The target was a TPR_1 tetratricopeptide repeat protein from Bacteroidota, with this sequence: MNRLEKLHEFLNAEPNDPFLKYALATEYLRINNHQEALKFYLDLVKNHEDYVGTYYHLGKLYEALGEKEKALATYEKGIDVARKIKDQHALSELLGVYNNLQDELYD

Its site was a mostly helical surface toward the C-terminal end. The binder was a nanobody, which started as: QLQLVESGGGLVQAGGSLRLSCTASGSVKSMGWFRQGPGKEREFVAVIVLSDGETYYVDSVKGRFTISRDNAKNTLYLQMNSLKSEDTAVYYCAASEGAPYFLFPYWGKGTRVTVSS

Predicted structure:
């Protein structure tokens, strides 16, 4: 059973587990299946808003897809979440990519 | 137009200290420091939200760097202690006049810090 099949099996047993959704999104990114990765990251944003690890990776995926305005909005939401849950590690990472992307778009 | 002028960069030995300053020409709501090391992307260093005084630091500088502000002089400071070679970078002052407080439309030209072993 390959890694994706195993992760889907685990998610079927625990369908509301944000870590399993995150692991699936990450595995789909590793194999360049951007459509499935996006599906799981968007599910995380909708159903597990406080799972702060989502926002950096979703923003980077949007950048890779050429959706830079969506990437910017994603990083901004991640900053708000990171402040709310007091996660300085996530906040510092998101501040870097947020301001670098804005500078790239608006010189 | 809001102007930001950094000063205080220079050459310092590892383990040493340096104090950066940034003076803003007008009213600001948040200010911060970013840096760009050789061959690296610009990274966040520290920010202060002026309305409540909240500060945030990247982990690699926490406990060594202190961000502070003199409101009367409209000046931001970065006190850098226990400097390491990986702190070598151009340091940029950044500011925002309002919300979003963490998106910085205003940037200084930077001040170079070189940490020698």
């Amino acid at each position: 059973m390959n890694r994706l099949e195993k992760l889907h099996e685990f998610l079927n047993a625990e369908p509301n587990d944000p870590f399993l959704k995150y692991a699936l999104a990450t595995e789909y990114l590793r194999i360049n299946n951007h459509q499935e990765a996006l599906k799981f990251y968007l599910d995380l944003v909708k159903n597990h808003e406080d799972y702060v690890g989502t926002y950096y990776h979703l923003g980077k995926l949007y950048e890779a897809l050429g959706e830079k305005e969506k990437a910017l909005a994603t990083y901004e939401k991640g900053i708000d979440v990171a402040r709310k849950i007091k996660d300085q590690h996530a906040l510092s990472e998101l501040l870097g990519v947020y301001n670098n992307l804005q500078d790239e778009l608006y010189d | 137009q809001l102007q930001l002028v950094e000063s205080g960069g220079g050459l310092v030995q590892a383990g040493g200290s340096l104090r950066l300053s940034c003076t803003a020409s007008g009213s600001v709501k948040s200010m911060g420091w970013f840096r760009q090391g050789p061959g690296k992307e610009r990274e966040f260093v520290a920010v202060i939200v002026l309305s409540d005084g909240e500060t945030y630091y990247v982990d690699s500088v926490k406990g060594r760097f202190t961000i502070s502000r003199d409101n009367a002089k409209n000046t931001l400071y970065l006190q850098m202690n226990s400097l390491k070679s990986e702190d070598t970078a151009v340091y940029y002052c950044a500011a925002s006049e309002g919300a979003p407080y963490f998106l910085f439309p205003y940037w200084g030209k930077g001040t170079r810090v070189t940490v020698s072993s």

Every structure and binding effect described here was predicted by computation, not measured. Residues are numbered sequentially along each chain, without an antibody numbering scheme.

At the start, binder Tyr56 lay against target Gln88 and Leu91. In the binder's CDR3 loop, Phe102 covered target Ile79, Arg83 and Leu95, while binder Leu103 met target Tyr98 and Gln102. The backbones of binder Phe102 and Phe104 hydrogen-bonded to target Asn99. At each step, a script made substitutions in the best design so far.

The predicted effect of Tyr56Lys + Pro100Glu on binding was strongly negative. Binder Tyr56 had rested on target Gln88 and Leu91, whereas binder Pro100 had only grazed the site, and the variant could not be placed reliably. Trading a ring for a positive charge near target Arg83 may have hurt, but the two substitutions were not separated.

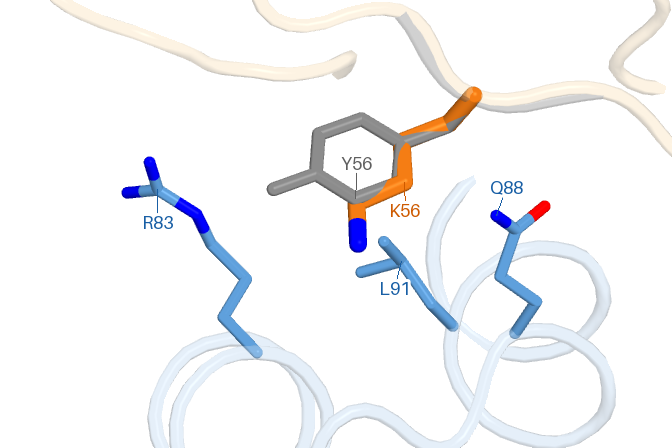
Tyr56Lys is overlaid on the earlier pose, with the old side chain gray, the new one orange, and target Arg83, Gln88 and Leu91 blue. In every panel, a dashed line is a polar contact in that particular model; a bond that most other predictions lack is treated as absent in the text.

Thr55Ile modified the binder next, and its predicted affinity held steady. The threonine's faint contact with target Gln88 disappeared, as did a backbone hydrogen bond between binder Tyr57 and that residue, suggesting that neither mattered much. The starting design was kept.

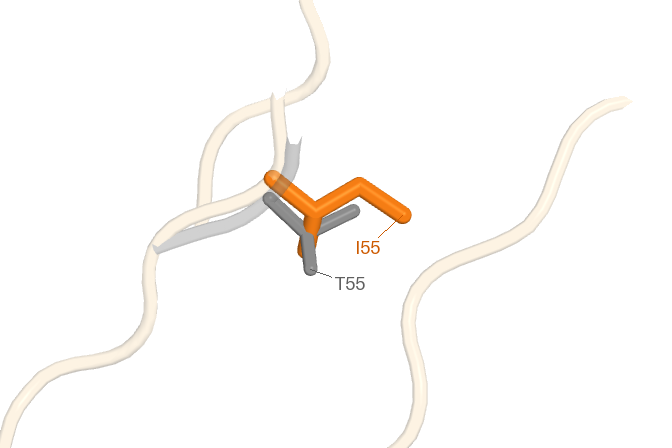
Thr55Ile is shown with no target residue close enough to draw.

In this binder, Tyr56Gln + Phe102Val sharply reduced predicted binding. The two rings had covered target Ile79, Leu91 and Leu95 between them, and no dependable pose emerged without them. Lost hydrophobic packing was a plausible cause.

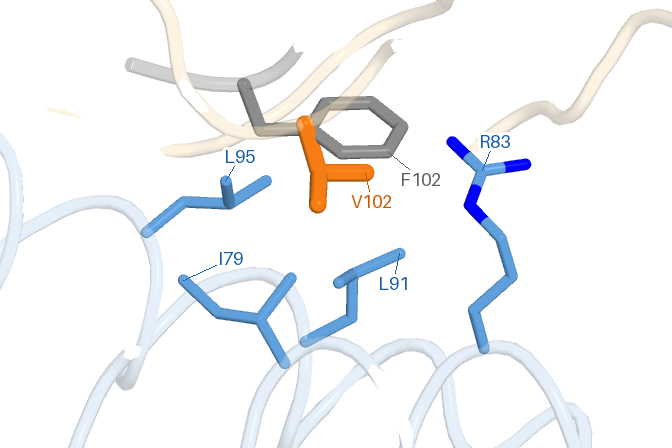
Phe102Val is shown with target Ile79, Arg83, Leu91 and Leu95.

The computed effect of Tyr56Glu + Phe104Asn was strongly negative. Polar side chains replaced two aromatic ones, and the binder's placement became uncertain. Asparagine could in principle have kept the backbone bond to target Asn99, so the cost may have come from lost packing on target Leu91 or an altered loop shape.

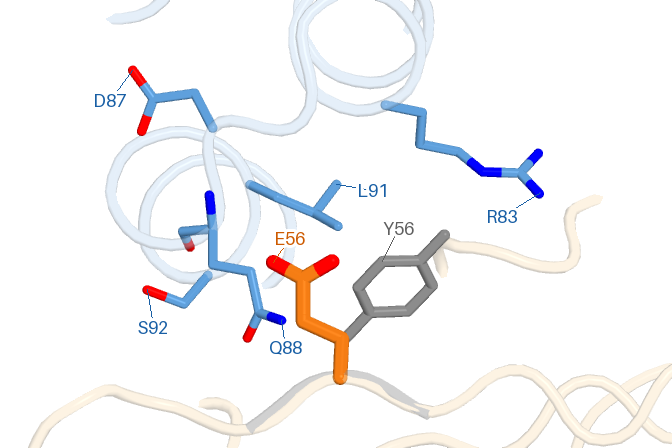
Tyr56Glu is overlaid on the earlier pose beside target Arg83, Gln88, Leu91 and Ser92.

With Phe102Val + Leu103Phe, the binder's modelled affinity fell steeply. The side chain facing target Ile79 and Leu95 shrank, while the one facing target Tyr98 and Gln102 grew. There was no trustworthy pose to show which was less well tolerated.

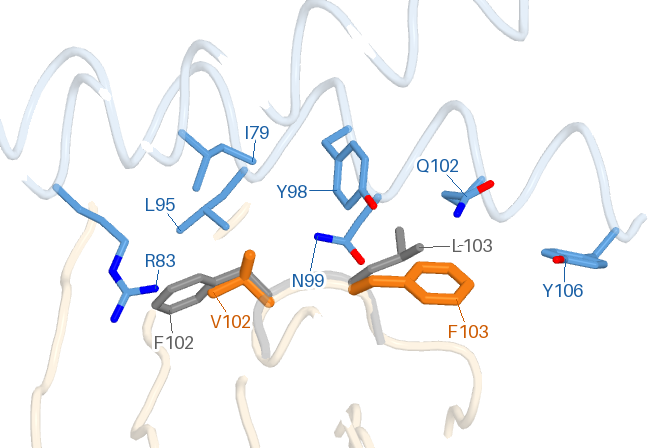
Phe102Val + Leu103Phe is shown with target Ile79, Arg83, Leu95, Tyr98 and Gln102.

Tyr56Leu + Leu103Tyr greatly reduced expected binding. Both original residues had packed against the target, and the variant found no convincing position. Keeping binder position 56 hydrophobic was therefore not enough, at least with a bulky ring at 103.

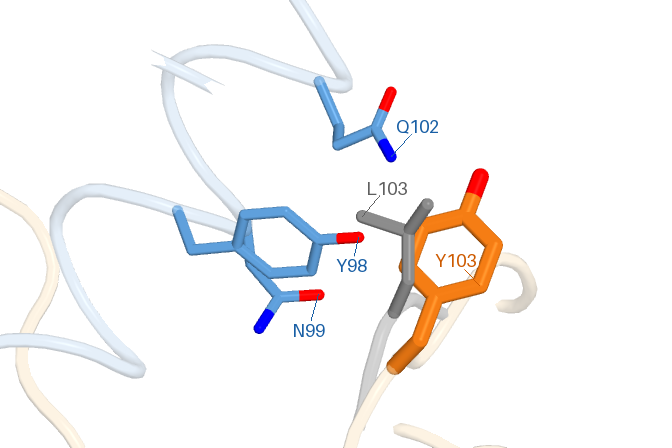
Leu103Tyr is shown with target Tyr98, Asn99 and Gln102.

The predicted effect of Val47Met + Phe102Thr + Leu103Arg was positive. Binder Met47, like the valine, only brushed target Leu95. Binder Thr102 lost contact with target Arg83 but kept the packing on target Ile79 and Leu95 and the backbone bond to Asn99. Binder Arg103 lay against target Tyr98 and Gln102, as leucine had. Arginine can pack through its long stem while leaving its charge exposed, which may have suited this partly polar surface, although no single substitution could be credited. All three were carried forward in the new best design so far.

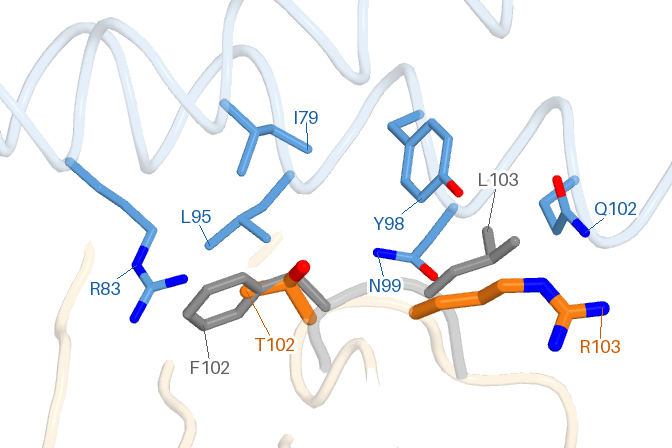
Phe102Thr + Leu103Arg is shown with target Ile79, Arg83, Leu95, Tyr98, Asn99 and Gln102.

Met47Arg + Arg103Tyr then modified that design, and its predicted affinity dropped sharply. No reliable pose remained. A charge beside hydrophobic target Leu95 could have been costly, as could a rigid ring where the flexible arginine had met target Tyr98 and Gln102.

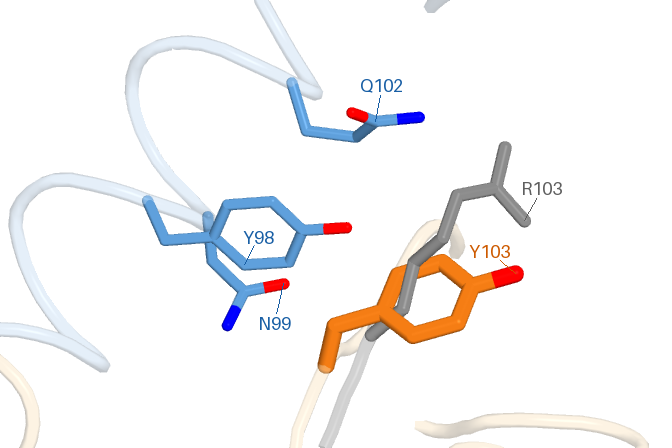
Arg103Tyr is overlaid on the earlier pose beside target Tyr98, Asn99 and Gln102.

On its own, Thr102Gln reduced modelled binding. Glutamine kept threonine's contacts with target Ile79, Leu95 and Asn99, so these did not explain the loss. Perhaps a long, flexible amide suited the hydrophobic patch less well. Threonine stayed.

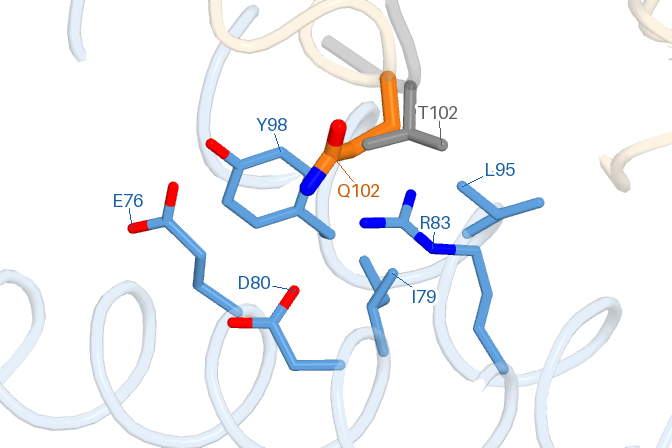
Thr102Gln is shown with target Glu76, Ile79, Arg83, Leu95 and Tyr98.

The computed effect of Thr102Phe + Pro105Tyr was neutral. The restored phenylalanine reached target Arg83, and binder Tyr105 met target Gln102, where proline had made no lasting contact. Binder Arg103 also gained a salt bridge to target Glu76 and a hydrogen bond to target Tyr98. These extra contacts brought no net advantage, and the pair was not kept.

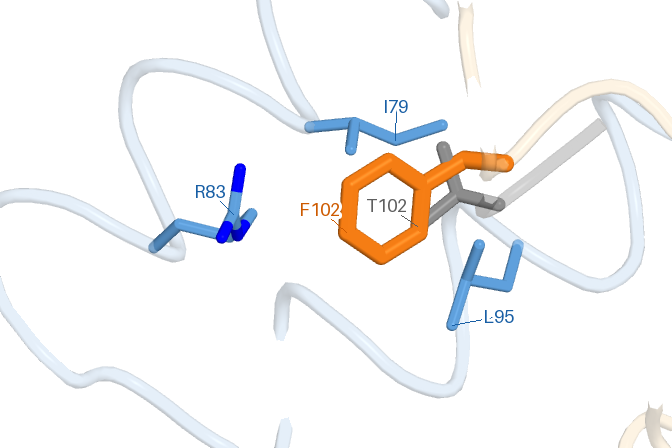
Thr102Phe is shown with target Ile79, Arg83 and Leu95.

Thr55Ile was tried again, and the binder's predicted affinity rose. Neither side chain touched the target consistently, so the contacts left the gain unexplained. The same substitution had been neutral in the starting design, suggesting that its value depended on the surrounding sequence. It joined the best design so far.

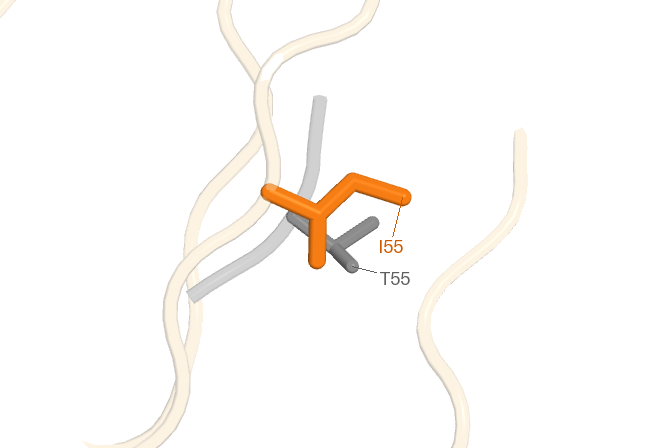
Thr55Ile is shown without target residues, none being near enough to draw.

In this background, Ser51Ala + Tyr101Glu boosted expected binding. Neither position engaged the target steadily before or after. An indirect effect on loop shape or overall charge was possible, but the contacts gave no explanation. Both substitutions were carried forward.

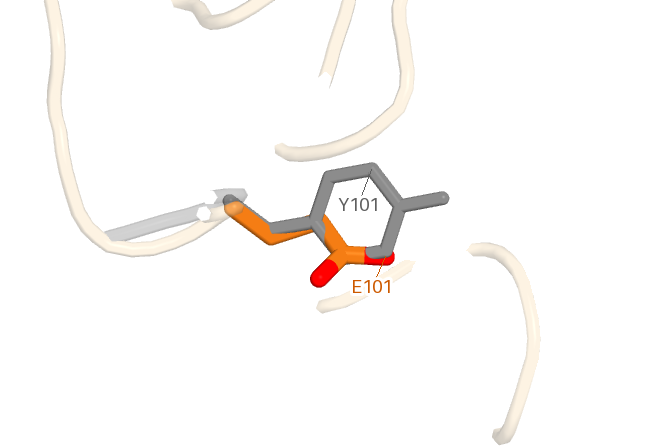
Tyr101Glu is shown with no target residue within drawing range.

The predicted effect of Tyr56Arg + Thr102Val + Phe104Arg was strongly negative. In the best design so far, binder Tyr56 now hydrogen-bonded to target Arg83, binder Thr102 also touched that arginine, and binder Phe104 rested against target Asn99. The variant altered all three and could not be positioned with confidence. Repulsion between binder Arg56 and target Arg83 may have contributed.

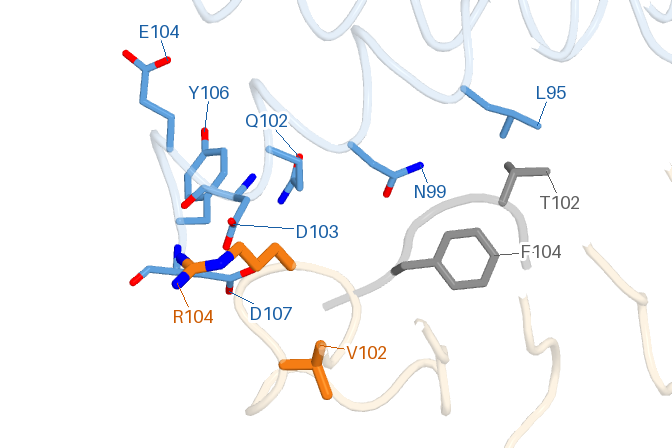
Thr102Val + Phe104Arg is overlaid on the earlier pose beside target Leu95, Asn99, Gln102, Asp103 and Asp107.

With Thr102Phe + Pro105Arg, modelled affinity fell. Phenylalanine reached the same target residues as threonine, while binder Arg105 lost proline's glancing contact with target Asp107. Proline's stiffness may have helped shape the loop, but this step did not isolate it, and the earlier pair containing Pro105Tyr had been neutral.

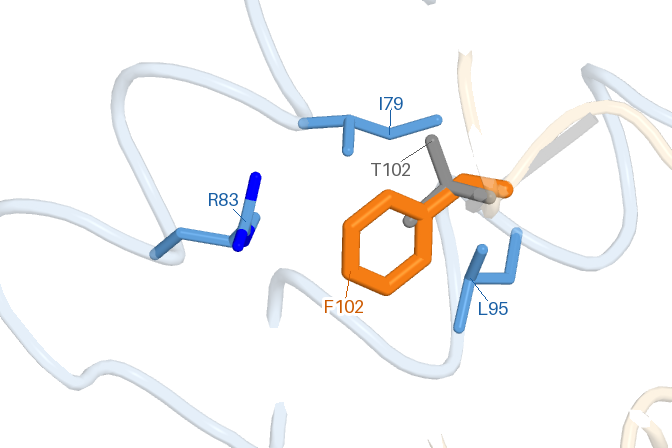
Thr102Phe is shown beside target Ile79, Arg83 and Leu95.

By itself, Phe104Pro greatly reduced predicted binding. Phenylalanine had both packed against target Asn99 and bonded to it through the backbone, and the variant had no credible pose. Proline lacks a backbone amide hydrogen and restricts the chain's angles, so it probably disrupted that arrangement as well as removing the ring.

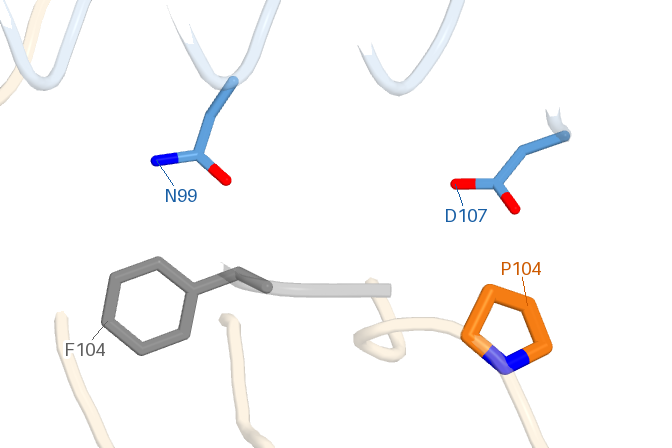
Phe104Pro is overlaid on the earlier pose beside target Asn99 and Asp107.

The computed effect of Arg103Asn was strongly negative. Asparagine still touched target Tyr98 and Gln102, so the contact partners did not account for the drop. A shorter side chain may have covered them less fully, and losing a positive charge may have mattered near the target's acidic residues.

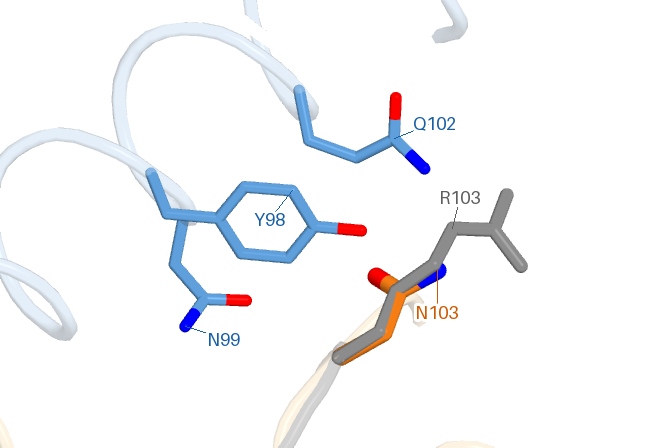
Arg103Asn is shown with target Tyr98, Asn99 and Gln102.

Tyr56Phe + Thr102Ile + Phe104Leu modified the binder next, and its predicted affinity fell. Binder Phe56 packed against target Arg83 and Leu91 but lost the hydrogen bond to the former and the contact with target Gln88. Binder Ile102 exchanged target Arg83 for Tyr98, binder Leu104 kept its hold on target Asn99, and binder Trp107 gained contact with target Asp103. These conservative substitutions preserved a pose, and the missing tyrosine hydroxyl was one possible reason for the decline.

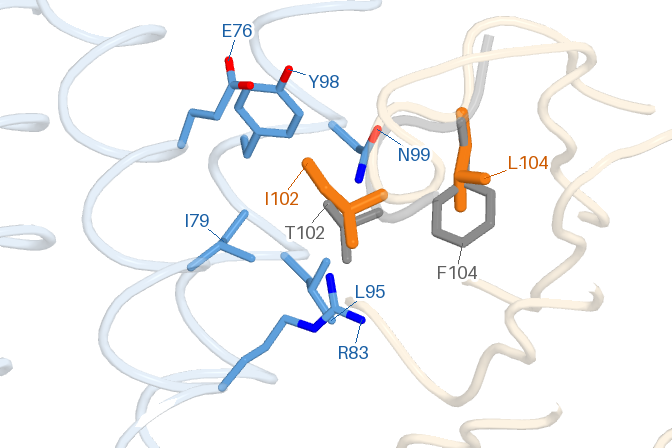
Thr102Ile + Phe104Leu is shown with target Glu76, Ile79, Arg83, Leu95, Tyr98 and Asn99.

The best design overall carried Val47Met + Ser51Ala + Thr55Ile + Tyr101Glu + Phe102Thr + Leu103Arg. It was predicted to bind far better than the start, although confidence in its modelled interface was only moderate. Its sequence was: QLQLVESGGGLVQAGGSLRLSCTASGSVKSMGWFRQGPGKEREFVAMIVLADGEIYYVDSVKGRFTISRDNAKNTLYLQMNSLKSEDTAVYYCAASEGAPETRFPYWGKGTRVTVSS

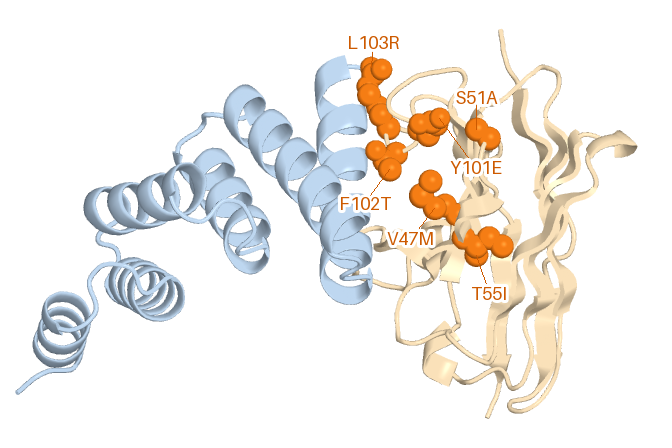
The whole final complex is shown with the target pale blue, the binder pale orange and the substituted side chains as orange spheres.

Against this target, the predictions favored a loop whose backbone at binder positions 102 and 104 bonded to target Asn99. At binder position 102, threonine or phenylalanine could cover target Ile79 and Leu95, and glutamine did less well than threonine. Binder position 103 was best served by a long, positive arginine along target Tyr98 and Gln102, and position 104 by phenylalanine. At binder position 56, tyrosine offered a ring for target Gln88 and Leu91 and a hydrogen bond for target Arg83. Binder Ile55 and the pairing of Ala51 with Glu101 helped without steady contact.

Other contacts persisted but were never tested by substitution. Binder Arg42 and Glu54 formed salt bridges with target Asp103 and Arg83, respectively, and binder Phe34 and Phe44 packed along the target helix bearing Ser92, Leu95 and Asn99.

The predictions argued most clearly against proline at binder position 104 and asparagine at 103, each tested alone. They also disfavored every variant that replaced binder Tyr56, put valine at 102 or put an aromatic ring at 103, though those changes always came with other substitutions.